Redesigning a minibinder against an HTH arsR-type domain-containing protein from Alphaproteobacteria

Target sequence: MGCRPSMGSSMQPITPLWEAAEATSVKLRAYAQRQRLMILINLLHGELSVHQLDDATHIGQPALSQQLAMLRSAQLVDSRREAKHVIYSLANDEVRNCVKQIETMFFTA

Starting binder: SSPSSSASAKKAQKIFNLLILLTVVLPRLIDNAAEDGDADDEEYKELIRRGKKNIIKRIEENRELLKENGMEEEADEMKEFLESLP

The predicted pose of the binder on its target:
């Protein structure tokens, strides 16, 4: 009866979690970088242009564009054109909730 | 006989999923810091230290709920893993 047989089959919530953790591993590399976290956290409060993101993060070019491309490729942000500006936003509510928790755990004393 | 044991299980599952996600972020941050040259940055080191401490605190704040839903061994494994990180 012990823990040797991974908590038994009655622990269904655990099994889907390991599958989700494996799928999430690819996205975790996109989250888990200092500059990309700063970008994502700034987008919690609304969408921002590339210039506004640079002002907020002080990352600079070309690194900022490279980080944004990685975030877009990982489907963590979306972009759209508004006149002469490119506007970035968090991709969806699932990403928003994840970034909010990362902010809470890592960026709040 | 809990009147909402199904709701308790769903809540425990959501919290556990979140804790797992947060727990695996730390080693990725450490690996990326080494590759990006940020390993000696004091603000980055504090970010990692703060995340580790706060995730452990969140595990303990939810210990009773996780135990009631059969996830205490996994909670212990997460905490031990986090404590093993540099």
């Amino acid at each position: 009866m012990g823990c040797r047989p991974s908590m038994g089959s009655s622990m269904q919530p655990i099994t889907p979690l390991w599958e989700a953790a494996e799928a999430t591993s690819v996205k975790l590399r996109a989250y888990a970088q200092r500059q990309r976290l700063m970008i994502l956290i700034n987008l919690l409060h609304g969408e921002l242009s590339v210039h506004q993101l640079d002002d907020a993060t002080h990352i600079g070019q070309p690194a900022l564009s490279q980080q944004l491309a990685m975030l877009r490729s990982a489907q963590l942000v979306d972009s759209r054109r508004e006149a002469k500006h490119v506007i970035y936003s968090l991709a969806n509510d699932e990403v928003r909730n994840c970034v909010k928790q990362i902010e809470t755990m890592f960026f709040t004393a | 006989s809990s009147p909402s044991s199904s709701a308790s299980a769903k809540k425990a599952q959501k919290i556990f999923n979140l804790l797992i996600l947060l727990t695996v972020v730390l080693p990725r941050l450490i690996d990326n810091a080494a590759e990006d040259g940020d390993a000696d940055d004091e603000e980055y080191k504090e970010l990692i230290r703060r995340g580790k401490k706060n995730i452990i605190k969140r595990i303990e704040e939810n210990r009773e709920l996780l135990k009631e839903n059969g996830m205490e061994e996994e909670a212990d494994e997460m905490k031990e893993f986090l404590e093993s990180l540099p």

All structures and binding outcomes here are computed predictions, and none comes from an experiment.

Q: The starting binder is the first reference. Its Gly51, in helix 2, makes a backbone hydrogen bond with target Met105. How would you characterise predicted binding after changing glycine 51 to leucine?

A: Greatly impaired, so the reference stays. The variant has no reliable placement on the target. Glycine probably lets the backbones approach more closely than a leucine side chain allows.

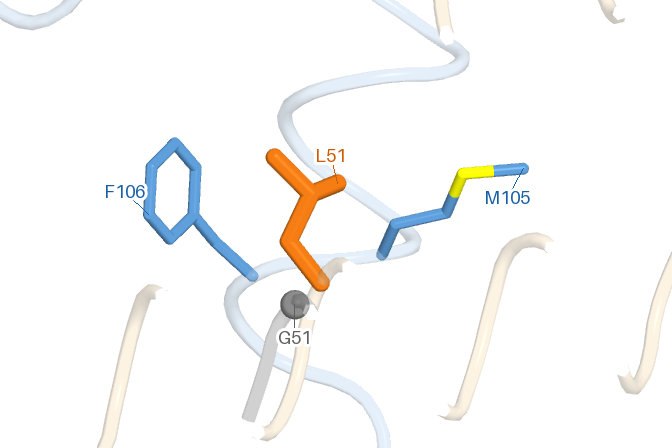
Glycine 51 to leucine near target Met105 and Phe106, with the old side chain gray, the new one orange and target residues blue. In every panel, a dashed line is a polar contact in that particular model; the text follows the consensus of the predictions, so the two can differ.

Q: Binder Leu22 rests against target Ile102 and Met105, Leu29 against Ala32, Gln33, Leu37 and Phe106, and Asp36 hydrogen-bonds to Gln33. Does changing leucine 22 to methionine, leucine 29 to phenylalanine and aspartate 36 to glycine leave predicted affinity intact?

A: No, it drops, and the changes are discarded. The binding arrangement becomes uncertain. Phenylalanine may crowd a site that fits leucine, but any of the three could be responsible.

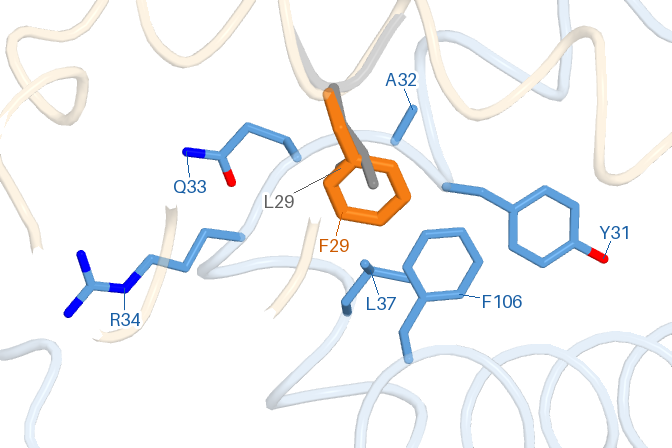
Leucine 29 to phenylalanine, overlaid near target Ala32, Gln33, Leu37 and Phe106.

Q: Binder Val25 touches target Ala32 and Phe106, Gly51 bonds to Met105, and Ile55 touches Met105 and Phe106. Should I expect changing valine 25 to tyrosine, glycine 51 to lysine and isoleucine 55 to tyrosine to preserve binding or alter it?

A: Expect it to be far worse, with no trustworthy complex; the reference stands. All three add bulk around target Met105 and Phe106, so crowding is plausible, though blame cannot be divided.

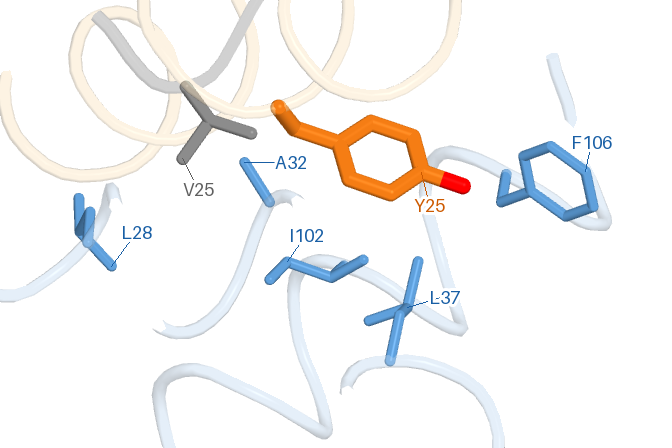
Valine 25 to tyrosine near target Leu28, Ala32 and Phe106.

Q: Binder Tyr44, in helix 2, lies against target Arg34. Is predicted binding better after changing tyrosine 44 to tryptophan, or not?

A: Not better; about the same, so tyrosine stays. Tryptophan also lies against Arg34, while binder Leu29 loses touch with target Gln33. Either flat ring seems able to support the arginine.

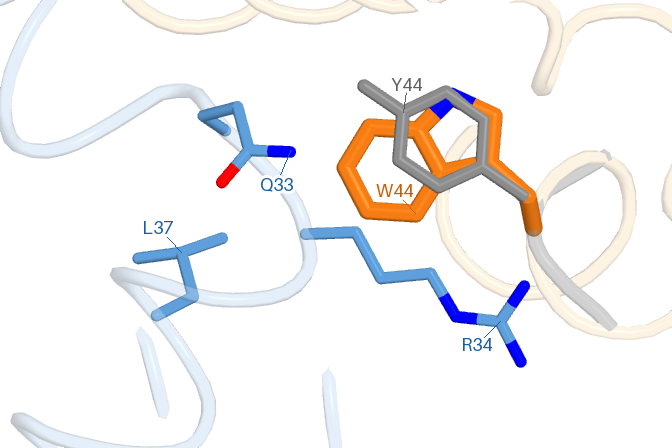
Tyrosine 44 to tryptophan beside target Gln33, Arg34 and Leu37.

Q: Binder Ile48, in helix 2, has no consistent target contact. What is the predicted outcome of changing isoleucine 48 to leucine?

A: Improved binding, and this becomes the reference. Leucine reaches target Phe106, perhaps because it branches farther from the backbone. The binder also shifts, gaining contacts with target Tyr31 and Ala21 while its Val25 leaves Phe106, so the benefit may be spread out.

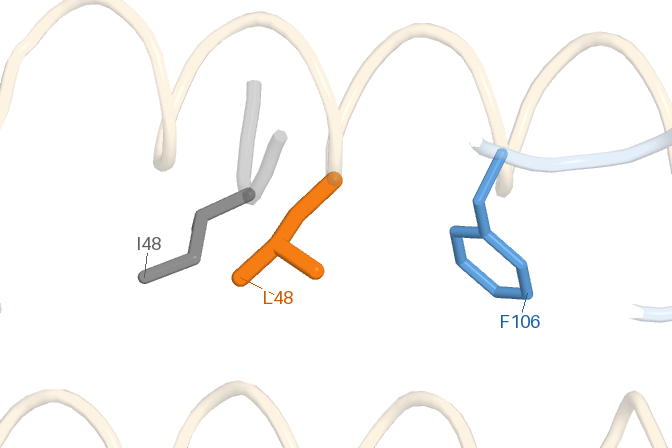
Isoleucine 48 to leucine beside target Phe106.

Q: Binder Pro27 sits within helix 1 without a lasting target contact. Does predicted affinity stay the same on changing proline 27 to alanine?

A: No, it increases, and alanine is carried forward. It only grazes target Trp18, while binder Leu22 gains Gln101 and Leu48 loses Phe106. Proline cannot donate a backbone hydrogen bond, so the likely benefit is a more regular helix.

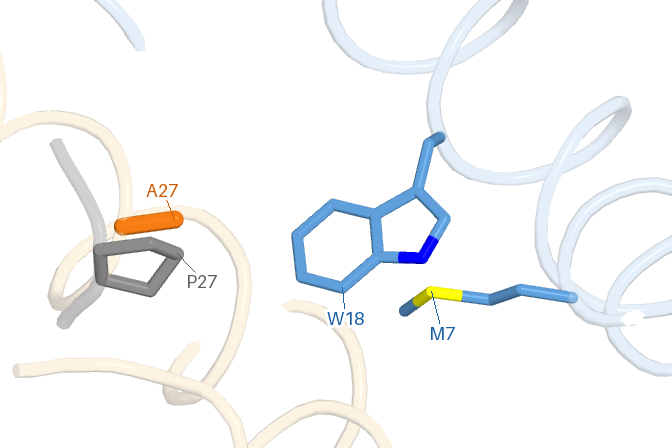
Proline 27 to alanine near target Met7 and Trp18.

Q: Binder Asp38, in a loop, forms a salt bridge with target Arg34. Should I expect changing aspartate 38 to glutamate to affect binding?

A: Expect it to remain about the same, so aspartate stays. Glutamate keeps the bridge, suggesting that the loop accommodates either length of acid.

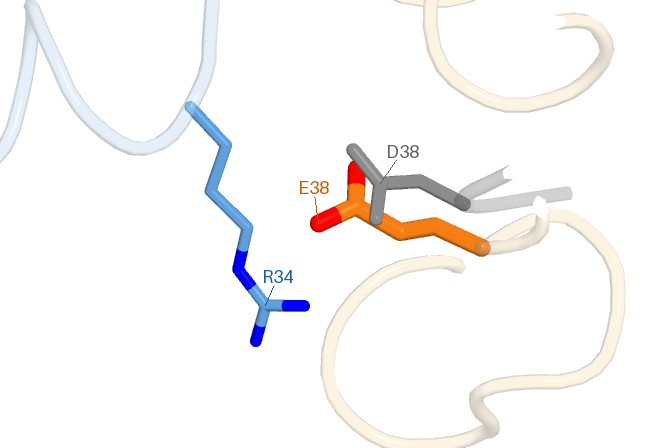
Aspartate 38 to glutamate beside target Arg34.

Q: Binder Asp41, in the same loop, also pairs with target Arg34. Is modelled binding better after changing aspartate 41 to asparagine, or not?

A: It is worse, and the reference holds. Asparagine makes no stable contact, and binder Gly51 and Glu77 lose their links to target Met105 and Ile14. With size nearly unchanged, the missing charge is the likely cause.

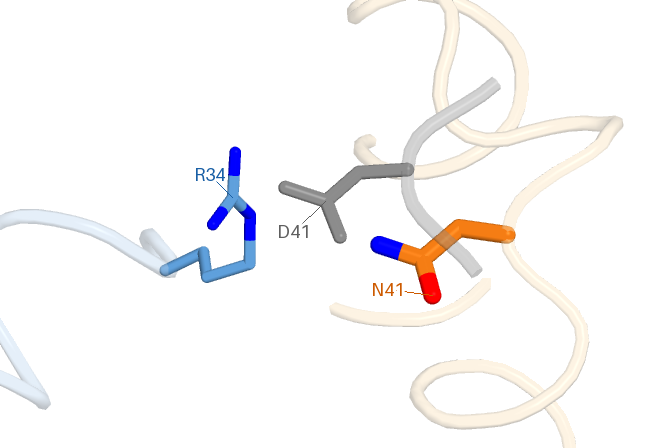
Aspartate 41 to asparagine beside target Arg34.

Q: Binder Leu22, in helix 1, now meets target Gln101, Ile102 and Met105. How would you describe predicted binding after changing leucine 22 to phenylalanine?

A: Impaired, so leucine remains. The ring keeps Gln101 and Met105 but misses Ile102, and binder Gly51 loses its hydrogen bond, although Val25 regains target Phe106. A rigid ring probably fits this hollow less well.

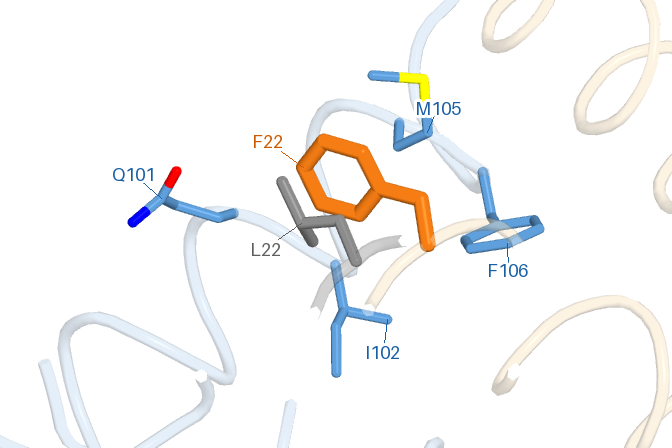
Leucine 22 to phenylalanine among target Gln101, Ile102, Met105 and Phe106.

Q: Binder Val25 touches target Ala32, Leu29 touches Ala32, Gln33, Leu37 and Phe106, and Tyr44 touches Arg34. Does changing valine 25 to lysine, leucine 29 to isoleucine and tyrosine 44 to phenylalanine preserve predicted affinity?

A: No, it falls sharply, and none is kept. No dependable binding position emerges. Burying lysine's charge in a nonpolar patch is a plausible cause, though it is not tested alone.

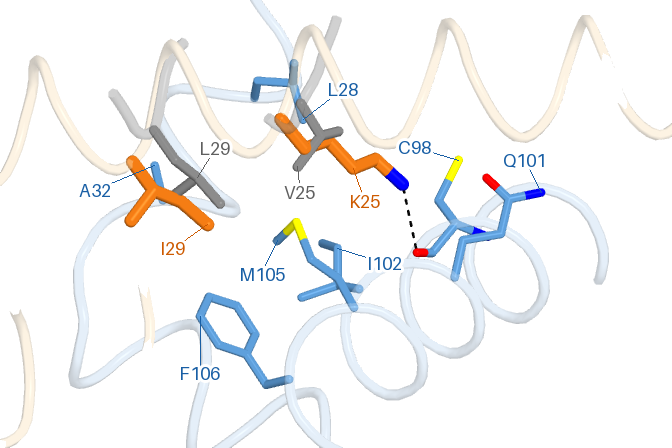
Leucine 29 to isoleucine and valine 25 to lysine near target Leu28, Ala32 and Phe106.

Q: Binder Arg28 pairs with target Glu22 and touches Ala32, but lies near the like-charged Arg29. Binder Tyr44 meets Arg34, and Leu47 meets Phe106 and Phe107. Should I expect changing arginine 28 to phenylalanine, tyrosine 44 to tryptophan and leucine 47 to isoleucine to alter binding?

A: Yes, for the better by prediction, and all three enter the reference. Binder Phe28 covers target Leu28, Arg29 and Ala32, Trp44 adds Phe107, and Ile47 keeps both phenylalanines. Less repulsion and broader nonpolar contact may outweigh losing the salt bridge and a few other contacts, but no single change can claim the gain.

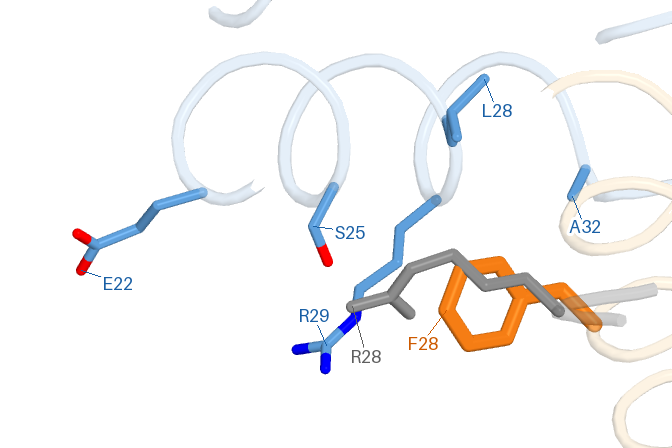
Arginine 28 to phenylalanine near target Glu22, Leu28, Arg29 and Ala32.

Q: Binder Phe28 now spans target Leu28, Arg29 and Ala32. Is predicted binding better after changing phenylalanine 28 to alanine, or not?

A: It is worse, so phenylalanine stays. Alanine only brushes Ala32, and the binder shifts. Since neither residue is charged, the ring's coverage appears valuable in itself.

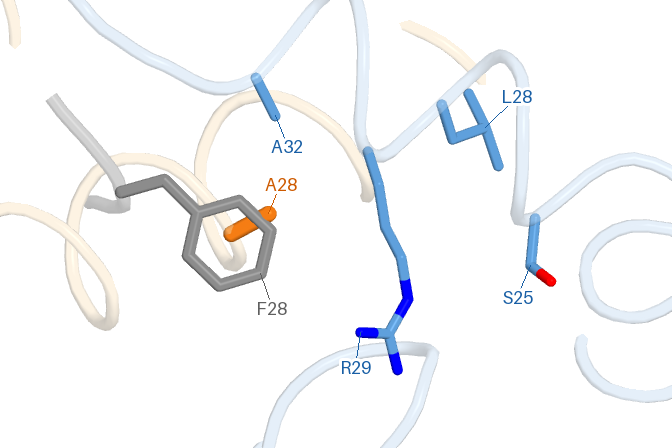
Phenylalanine 28 to alanine near target Leu28, Arg29 and Ala32.

Q: Binder Asn32, in helix 1, hydrogen-bonds to the backbone of target Ala32. What is the computed effect of changing asparagine 32 to isoleucine?

A: Weaker binding, and the reference is retained. Isoleucine makes only glancing contact with target Ala32 and Gln33, and the binder moves, returning Leu48 to target Phe106. A hydrocarbon side chain cannot replace the hydrogen bond, which probably helps position the helix.

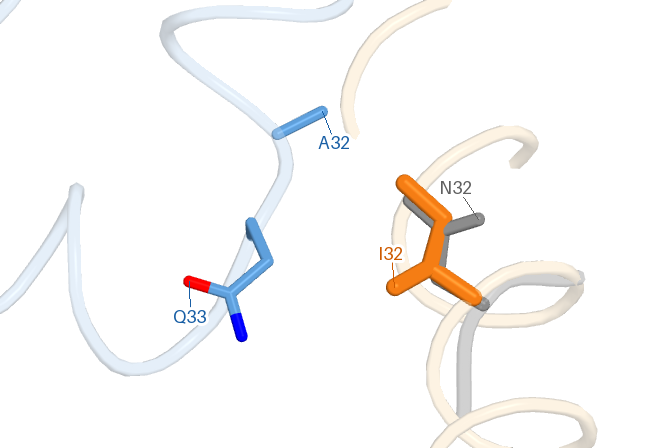
Asparagine 32 to isoleucine beside target Ala32 and Gln33.

Q: Binder Phe16, in helix 1, touched target Leu17 at the start but currently has no regular partner. Does changing phenylalanine 16 to methionine leave predicted affinity intact?

A: Yes, roughly, and the reference continues. Methionine finds no partner either, though binder Val24 picks up target Ala21. This position seems peripheral here.

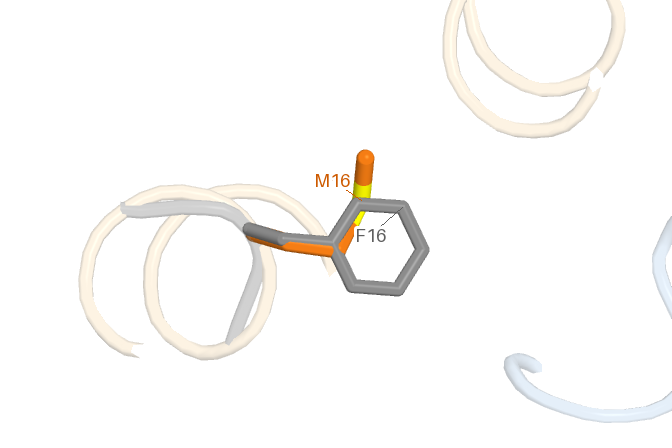
Phenylalanine 16 to methionine, with no target residue close enough to draw.

Q: Binder Arg58, in helix 2, leans on target Met105. Should I expect changing arginine 58 to glutamate to preserve binding or alter it?

A: Expect little difference; arginine stays. Glutamate still leans on Met105, and binder Ile20 and Phe81 gain target Leu17 and Met11. The contact probably uses the side chain's carbon stem, whatever its charge.

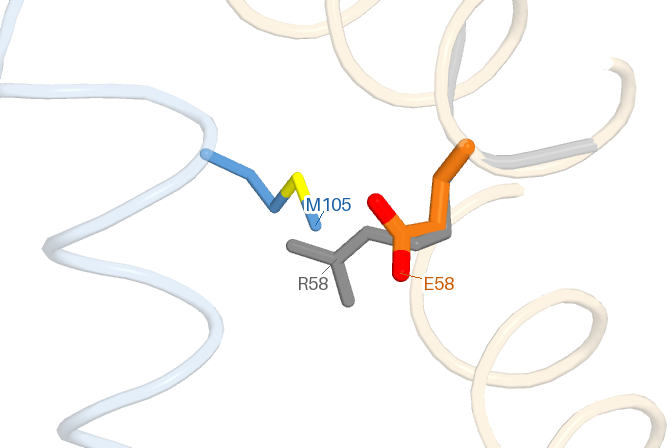
Arginine 58 to glutamate beside target Met105.

Q: Binder Asp36, in helix 1, hydrogen-bonds to target Gln33. Is predicted binding better after changing aspartate 36 to serine, or not?

A: Not better; essentially unchanged, and serine is not adopted. The bond disappears, so it seems to contribute little, perhaps because water can take its place.

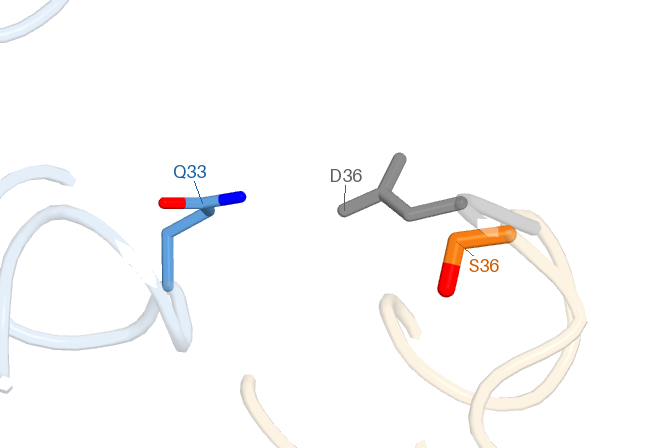
Aspartate 36 to serine beside target Gln33.

Q: Binder Leu21 contacts target Leu28 and Cys98, Val25 contacts Leu28, Ala32 and Ile102, and Glu74, in helix 3, has no persistent contact. Characterise predicted binding after changing leucine 21 to alanine, valine 25 to isoleucine and glutamate 74 to aspartate.

A: Improved, making this the reference. Binder Ala21 keeps only target Leu28, Ile25 trades Ile102 for Tyr31, and Asp74 meets Leu17. Binder Phe16 and Leu48 regain Leu17 and Phe106. Shrinking one residue while enlarging its neighbour a turn away may improve the fit, but the contributions are not separated.

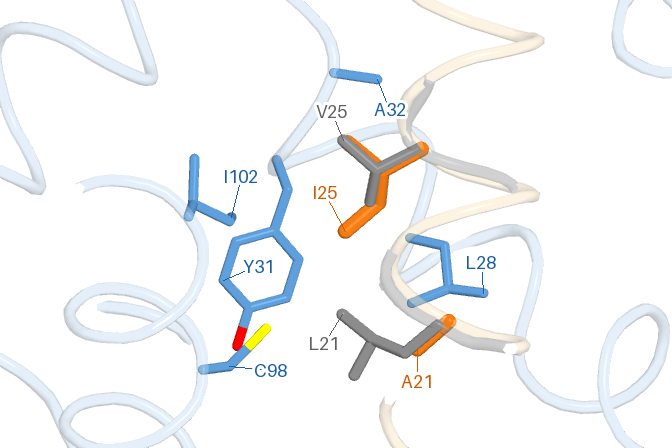
Valine 25 to isoleucine and leucine 21 to alanine near target Leu28, Tyr31, Ala32 and Cys98.

Q: Binder Gln13 and Asn17 lack regular target contacts, while Glu77 touches target Pro13 and hydrogen-bonds to the Ile14 backbone. Does changing glutamine 13 to arginine, asparagine 17 to threonine and glutamate 77 to isoleucine leave predicted affinity intact?

A: Yes, approximately, and the reference stays. None of the new residues holds a contact, suggesting that Glu77's interactions are dispensable, unless the other changes compensate.

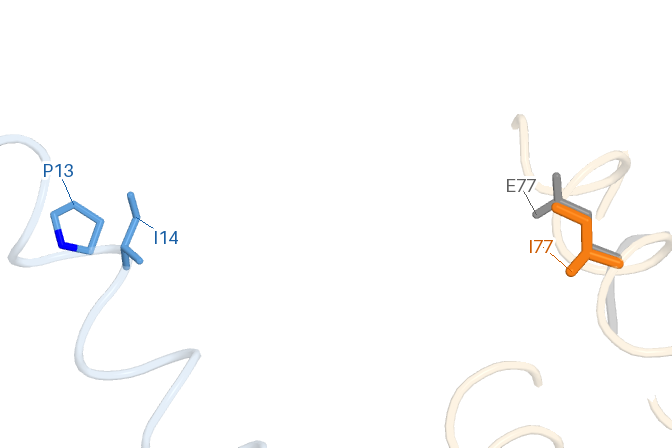
Glutamate 77 to isoleucine near target Pro13 and Ile14.

Q: Binder Phe28 covers target Leu28, Arg29 and Ala32, Leu29 meets Ala32, Gln33 and Leu37, and Trp44 meets Arg34 and Phe107. Should I expect changing phenylalanine 28 to tyrosine, leucine 29 to valine and tryptophan 44 to glutamate to alter binding?

A: Yes, it is predicted to be far worse, and the changes are dropped. Binder Tyr28 adds target Ser25, but Val29 retains only Ala32. Glu44 bridges to Arg34 while Asp38 stops doing so, and Leu48 and Ile55 leave target Phe106, which Ile25 picks up. Together the changes probably sacrifice nonpolar packing without a net gain in salt bridges.

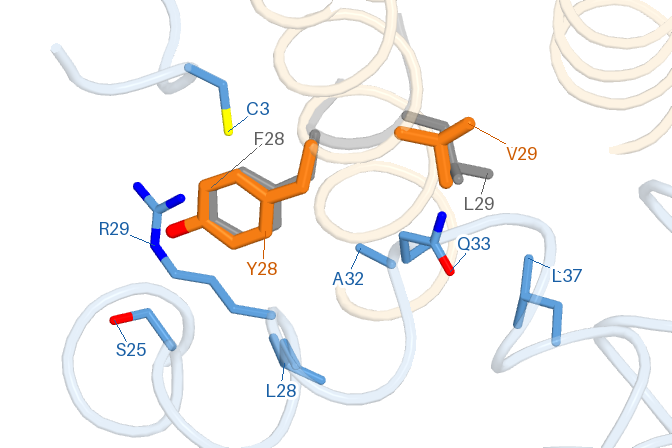
Phenylalanine 28 to tyrosine and leucine 29 to valine near target Ser25, Arg29, Ala32 and Leu37.

The best design, predicted to bind far better than the start, carries Ala21, Ile25, Ala27, Phe28, Trp44, Ile47, Leu48 and Asp74.

Its sequence: SSPSSSASAKKAQKIFNLLIALTVILAFLIDNAAEDGDADDEEWKEILRRGKKNIIKRIEENRELLKENGMEEDADEMKEFLESLP

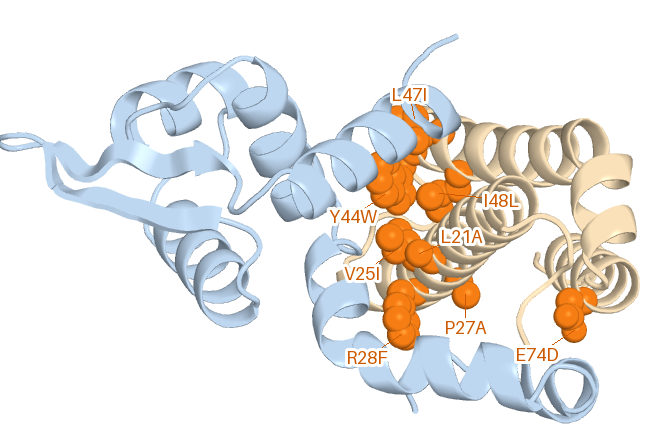
The final complex, with the target pale blue, the binder pale orange and side chains that differ from the start as orange spheres.

The predictions favor a closely fitted nonpolar face. In binder helix 1, that means leucine at 22 against target Ile102 and Met105, a ring at 28 across target Leu28, Arg29 and Ala32, and alanine rather than proline at 27. Small Ala21 with Ile25 is supported only as part of a combination, and every variant replacing Leu29 fares worse, though always alongside other changes. In helix 2, they favor an aromatic at 44 against target Arg34, aliphatic residues at 47, 48 and 55 around target Phe106, and glycine at 51 beside Met105.

The polar partners most clearly favored are binder Asn32, for the target's Ala32 backbone, and Asp41, for Arg34, with either acid serving at 38. Binder positions 16, 36 and 58 appear tolerant. The predictions argue against bulk at 51, a ring at 22, a small residue at 28 and losing the hydrogen bond at 32 or the charge at 41, and more tentatively against tyrosine or lysine at 25.